# Reading the interface between a minibinder and SUMO

Target, small ubiquitin-related modifier (SUMO) from Brassiceae: MSATQEDDKKPVDEGEARIILKVKIVDGYEVIFRMQRSAQLKKLMNAFCDRNFVDFDSIIFLFDGRPLRAEQTPDELDMKDGDEIEAMLNQSGGP

Starting binder, 64 residues: PDDEEIIKIYKETASKILELKKKRGGSKEEIFRLYFGFLKKIFDAKDEELVKEVIKELARIAFN

Predicted structure:
């Protein structure tokens, strides 16, 4: 008589954890990205612009109402799995 | 969508964008909305060569 047991392992605190982020733009267009919490958001921003054939400089990304910077990471901003990022047309400020 | 539908949607979208660009103070937001609306309508098209060409042309019209 033998029995086999499967263990479900989910190391969430390993620092290499991946999260899912939703990028929403006007008209309800949404693209979902998966990235590591330690990776720079530049990767997500470039992927979004590349996929949609828009210039990187034409889009501003907002999280929690604040502009994101390319060098920031999900870890720095304490982003959670399933968090939403808003993409908007970049406004040019005049003097 | 098939090739015929892709071309129809492209022509309709391009015409609307061109009209917006002729207006002084044209709405970049409306152009932006039309462009992404087009992408949403054709994202599952099978004719990849046609899709690439129409997206390239629409982007040129919209953003140049």
């Amino acid at each position: 008589m033998s029995a086999t047991q499967e263990d479900d392992k989910k190391p969430v605190d390993e620092g290499e954890a991946r999260i899912i982020l939703k990028v929403k733009i006007v008209d309800g267009y949404e693209v979902i990205f998966r990235m590591q919490r330690s990776a720079q958001l530049k990767k997500l921003m470039n992927a979004f612009c590349d996929r949609n054939f828009v210039d990187f400089d034409s889009i501003i990304f907002l999280f929690d109402g604040r502009p994101l910077r390319a060098e920031q990471t999900p870890d720095e901003l304490d982003m959670k799995d399933g968090d939403e990022i808003e993409a908007m047309l970049n406004q040019s400020g005049g003097p | 969508p098939d090739d015929e539908e892709i071309i129809k949607i492209y022509k309709e979208t391009a015409s609307k964008i061109l009209e917006l660009k002729k207006k002084r103070g044209g709405s970049k937001e409306e152009i932006f909305r039309l462009y992404f609306g087009f992408l949403k309508k054709i994202f599952d098209a099978k004719d990849e060569e046609l899709v690439k060409e129409v997206i390239k042309e629409l982007a040129r019209i919209a953003f140049n």

The site combined the target's strand residues I25, V26, Y29, I59 and L89 with N52 on its helix and D27, F53 and V54 in loops. The starting binder's second helix presented K28, F32, R33, Y35, F36 and L39, while its third added I55 and F63.

All structures and binding outcomes here were computed, not measured. Each step mutated the working design, meaning the best binder up to that point, and was compared with it.

## Step 1: F43->Q/K46->L/K56->R

The prediction for F43->Q/K46->L/K56->R was stabilizing for binding, so this became the working design. Previously, none of these positions had steadily contacted the target. Now R56 lay against target F53, Q43 grazed target Y29, and L46 remained out of contact. Binder K40 also picked up target Y29, while binder K28 lost target L89. Arginine's flat end suits an aromatic partner, but no mutation can be credited individually.

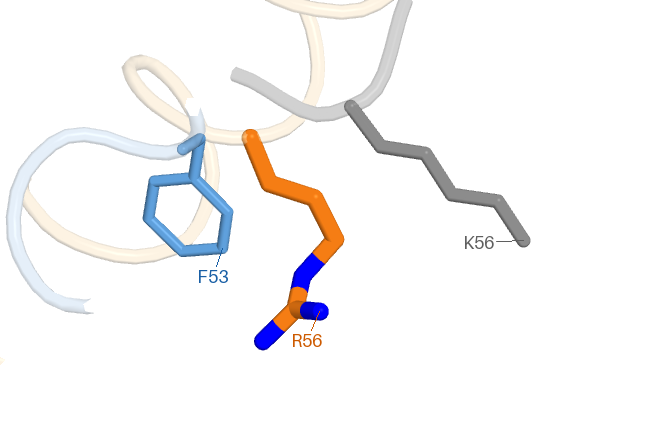
K56->R beside target F53, with the old side chain gray, the new one orange and target residues blue. These views use one predicted model apiece and draw its polar contacts as dashes; the discussion ignores those that don't recur across predictions.

## Step 2: L39->V

The sequence containing L39->V was predicted to bind more loosely and was dropped. Leucine on the second helix had reached both Y29 and N52 of the target. The shorter valine kept only Y29, so lost packing is a plausible cause.

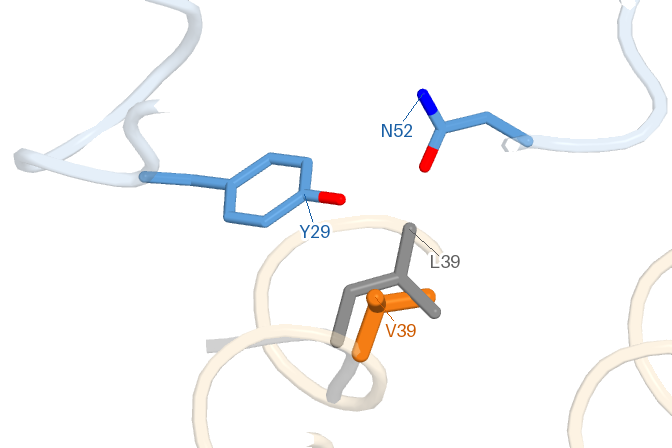
L39->V with target Y29 and N52.

## Step 3: Y35->W

The predicted outcome for Y35->W, relative to the working design, was a large loss. Tyrosine had hydrogen-bonded to the backbone of target N52, whereas the variant could not be docked with confidence. Tryptophan is bulkier and carries its hydrogen-bond donor elsewhere, so it probably could not reproduce that geometry.

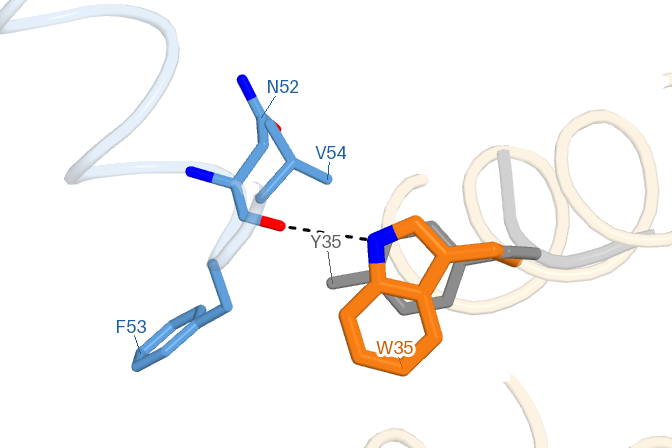
Y35->W with target N52, F53 and V54.

## Step 4: Y35->M/R56->V

Y35->M/R56->V came out as strongly destabilizing for predicted binding, again without a reliable complex. Methionine has no hydroxyl to offer the target's N52 backbone, and valine has much less reach than the arginine that had met target F53. Either could have contributed.

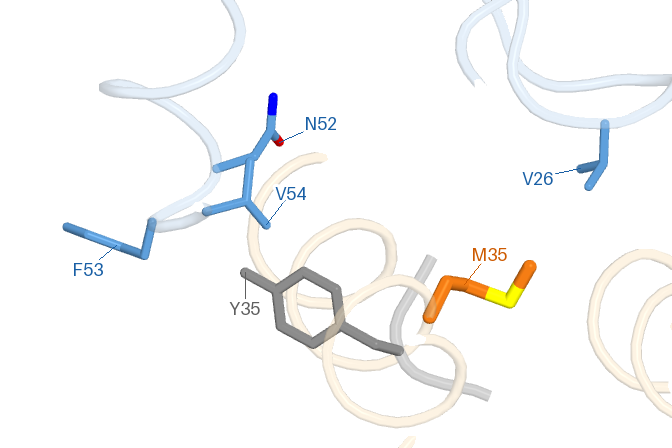
Y35->M with target V26, N52, F53 and V54.

## Step 5: I55->M

The sequence containing I55->M was predicted to bind more tightly and became the working design. Isoleucine on the third helix had rested on target F53. Methionine kept that contact and added target N52, suggesting that a longer, flexible side chain covered this surface better.

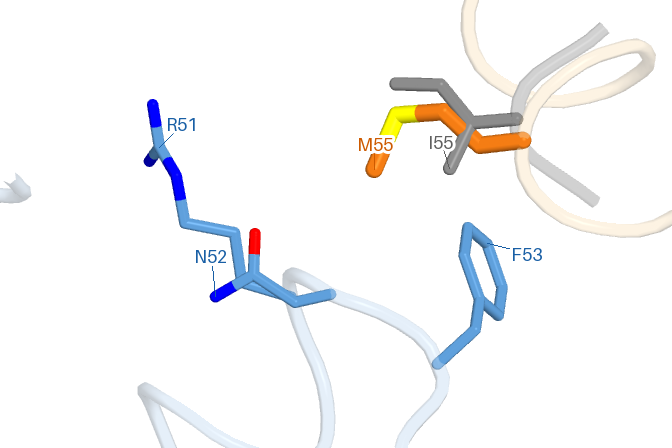
I55->M with target R51, N52 and F53.

## Step 6: E29->D/L39->E

For E29->D/L39->E, the computed outcome was a large loss, and the binding mode became uncertain. Binder E29 had only skimmed target L89, while L39 had sat against target Y29 and N52. Putting a charge into that packed position was probably costly, though aspartate is also a poorer helix former than glutamate.

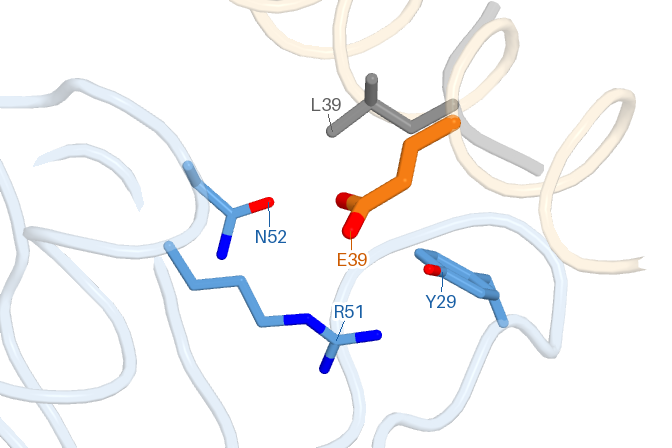
L39->E with target Y29, R51 and N52.

## Step 7: A59->M/F63->V

The verdict on A59->M/F63->V was strongly destabilizing in the model, which found no convincing placement. Binder A59 had fitted against target F53, and F63 against target V54. Methionine may have crowded the first contact while valine fell short of the second, but the effects could not be separated.

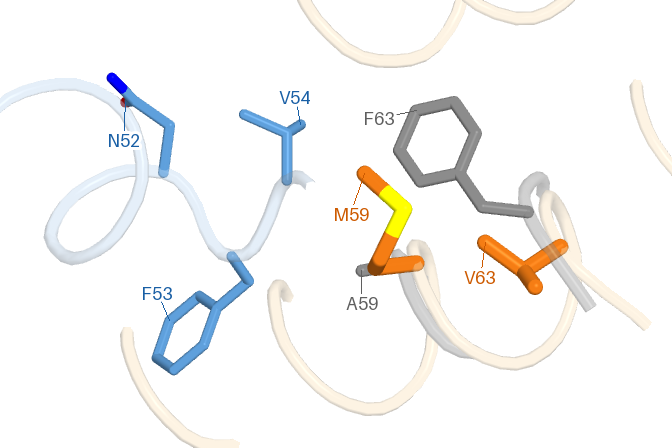
A59->M/F63->V laid onto the earlier design's pose, with target N52, F53 and V54.

## Step 8: F32->A/R33->G/F63->I

The sequence containing F32->A/R33->G/F63->I was expected to bind far more loosely, and no dependable pose emerged. F32 had covered the target's hydrophobic I25, I59, M88 and L89. R33 had touched target V26 and formed a salt bridge with D27, and F63 had met target V54. Removing two rings and a charge, while adding helix-weakening glycine, offered several possible causes.

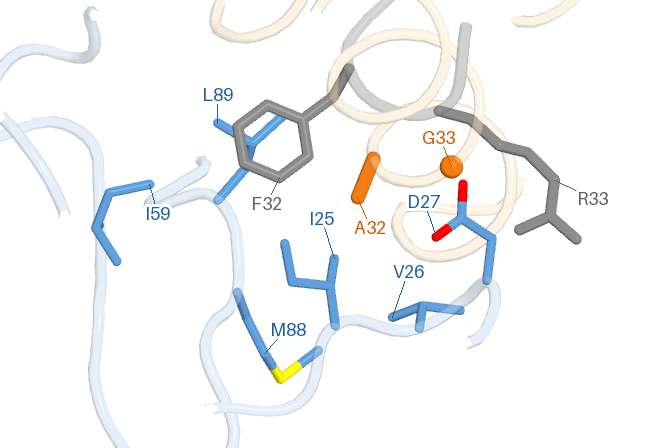
F32->A/R33->G with target I25, V26, D27, I59, M88 and L89.

## Step 9: E29->D/F36->W

E29->D/F36->W gave a large predicted loss against the working design. Tryptophan kept phenylalanine's contacts with target I25, Y29, N52 and V54 and added F48, while binder position 29 shifted its light touch from target L89 to Q91. However, binder R33 lost its salt bridge to target D27, and K40 lost target G28 and Y29. The larger ring may have displaced its neighbors, though the aspartate could share the blame.

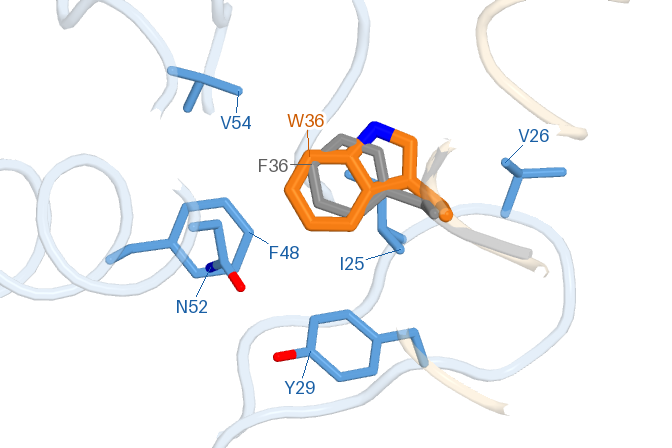
F36->W with target I25, V26, Y29, F48, N52 and V54.

## Step 10: Q43->L/K52->I

Q43->L/K52->I was computed to be strongly destabilizing for binding. Both positions went from glancing contact to closer packing, L43 on target Y29 and I52 on target F53, and binder K40 gained a hydrogen bond to target D27's backbone. Meanwhile, binder R33 lost target V26, and K40 lost target Y29. These exchanges do not readily explain so large a drop.

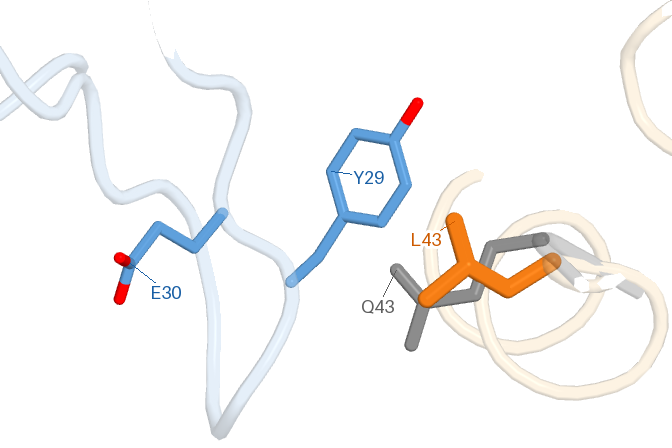
Q43->L with target Y29 and E30.

## Step 11: D47->N

The sequence containing D47->N was predicted to bind about as tightly as the working design, which stayed unchanged. Neither version of this loop residue steadily touched the target, consistent with its charge mattering little.

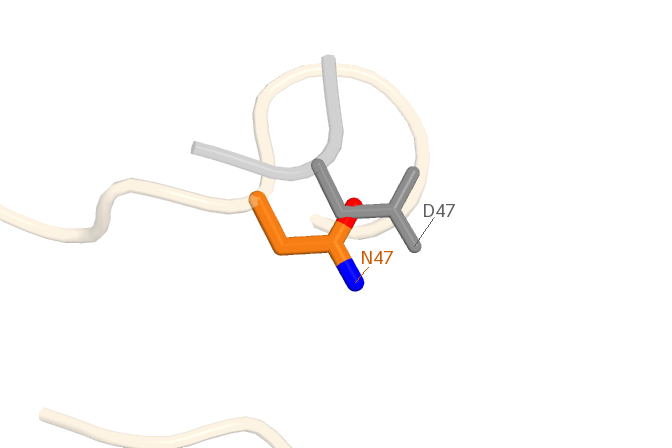
D47->N, with no target residue close enough to be drawn.

## Step 12: K52->Q/R56->V/F63->L

The modelled outcome for K52->Q/R56->V/F63->L was a large loss. Binder Q52 sat more closely on target F53 than lysine had, V56 still met F53, and L63 still met target V54. The contacts alone do not explain the result. Smaller side chains may have covered the same partners less well, and two positive charges were also removed.

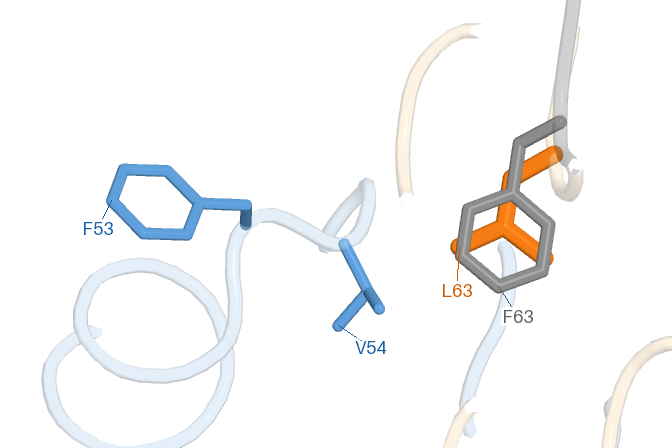
F63->L with target F53 and V54.

## Step 13: Y35->F

The prediction for Y35->F was strongly destabilizing. Removing just the hydroxyl eliminated the hydrogen bond to target N52's backbone and left the ring only brushing target N52 and V54. Together with the tryptophan and methionine variants, this points to a precisely placed hydroxyl as tyrosine's key contribution.

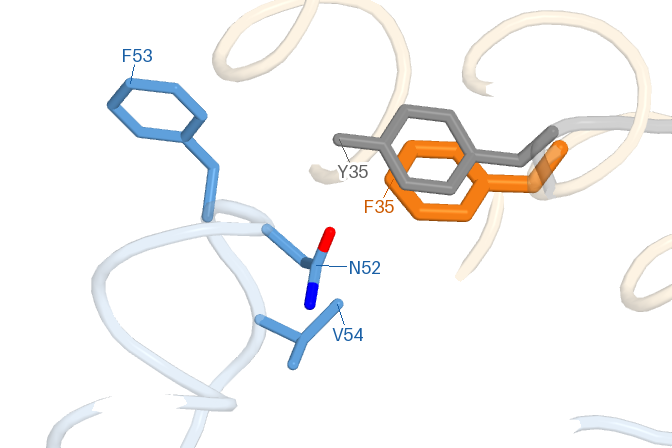
Y35->F with target N52, F53 and V54.

## Step 14: E29->D/F36->V/F63->S

The sequence containing E29->D/F36->V/F63->S bound far more loosely in the model. V36 kept target I25 but lost Y29, N52 and V54, and S63 no longer held target V54. Binder position 29 still grazed target L89. Binder R33 lost target V26, and K40 traded target G28 for a hydrogen bond to D27's backbone. Lost aromatic packing seems the likeliest cause.

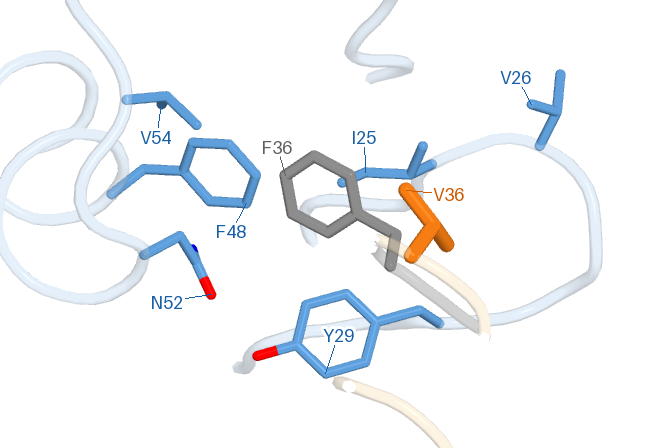
F36->V with target I25, V26, Y29, F48, N52 and V54.

## Step 15: Q43->V

Compared with the working design, Q43->V was a predicted loss. Glutamine had lightly touched target Y29 and E30, whereas valine made no steady contact, although binder K40 gained the hydrogen bond to target D27's backbone. Valine's short reach or low helix preference may have been responsible.

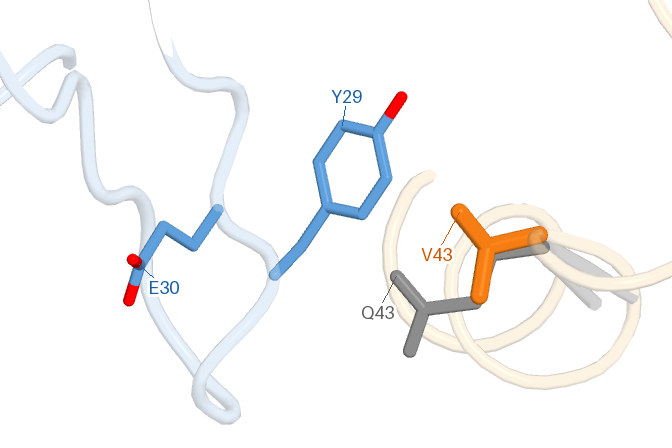
Q43->V with target Y29 and E30.

## Step 16: R33->K/F36->V/F63->L

R33->K/F36->V/F63->L was predicted to be strongly destabilizing, with no trustworthy docking. Lysine preserved the charge that had paired with target D27, but not arginine's shape. The other mutations removed the ring spanning target I25, Y29, N52 and V54 and the second ring on V54, so the result says little about lysine alone.

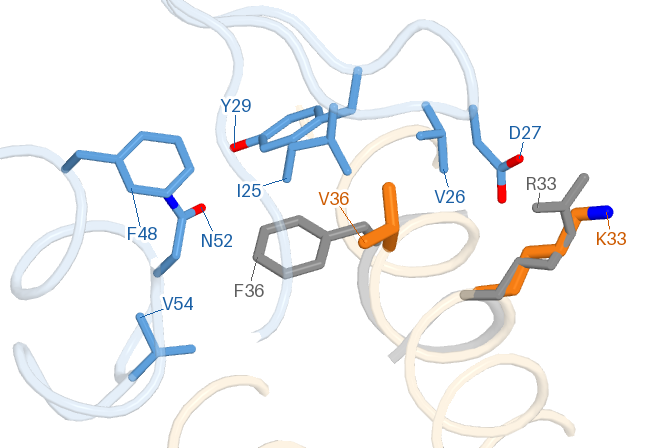
F36->V and R33->K with target I25, V26, D27, Y29, F48, N52 and V54.

## Step 17: E29->L/L39->V

The sequence containing E29->L/L39->V was predicted to bind more tightly and became the working design. Binder L29 lightly touched target Q91 as well as L89, which glutamate had grazed. V39 again kept target Y29 and gave up N52. Binder Q43 settled onto target Y29, and K40 hydrogen-bonded to target D27's backbone, although that bond had also appeared in losing variants.

L39->V alone had been unfavorable in step 2, so context apparently mattered. Leucine at 29 may have supported the helix, or M55, added since then, may have compensated by covering target N52. Neither idea was tested separately.

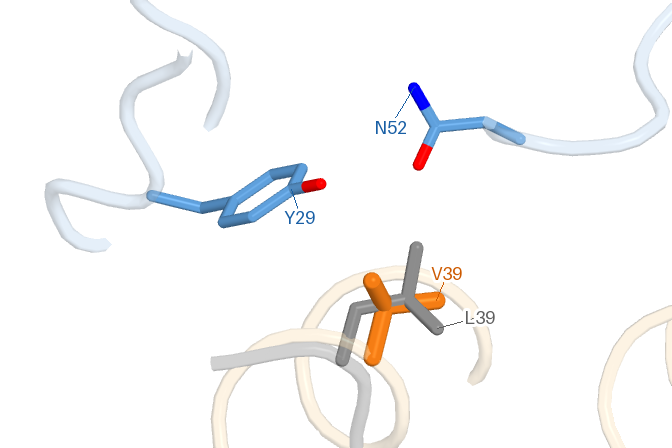
L39->V with target Y29 and N52.

## What this target wants from a binder

The best design overall was this sequence: PDDEEIIKIYKETASKILELKKKRGGSKLEIFRLYFGFVKKIQDALDEELVKEVMRELARIAFN

It carried E29->L/L39->V/F43->Q/K46->L/I55->M/K56->R. Its predicted binding was far better than the starting binder's, and its interface was modelled with confidence.

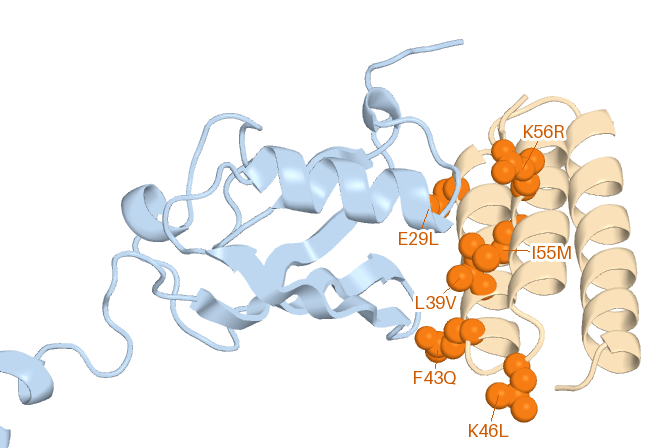
The final complex, with the target pale blue, the binder pale orange and side chains that differ from the start as orange spheres.

On the binder's second helix, the predictions favor an aromatic core. F32 covered target I25, V26, I59, M88 and L89, F36 covered target I25, Y29, F48, N52 and V54, and Y35 hydrogen-bonded to target N52's backbone. The evidence for tyrosine was the cleanest, since the phenylalanines were only changed alongside other residues.

Around target Y29, they favor a modest hydrophobic side chain at 39, with valine's value depending on context, together with K40 and Q43. At the edges, binder K40 and K28 hydrogen-bonded to the backbones of target D27 and G94, respectively. Binder R33's early salt bridge was not among the final contacts, so its importance remains uncertain.

On the third helix, they favor surrounding target F53 with long K52 and R56, flexible M55 and small A59, while keeping F63 against target V54.

The predictions argue against replacing Y35 or shortening Q43 to valine. With the caveat that these came in combinations, they also disfavor shrinking the interface phenylalanines, enlarging positions 36 or 59, and placing a negative charge at 39. Extra contacts alone did not guarantee better predicted binding.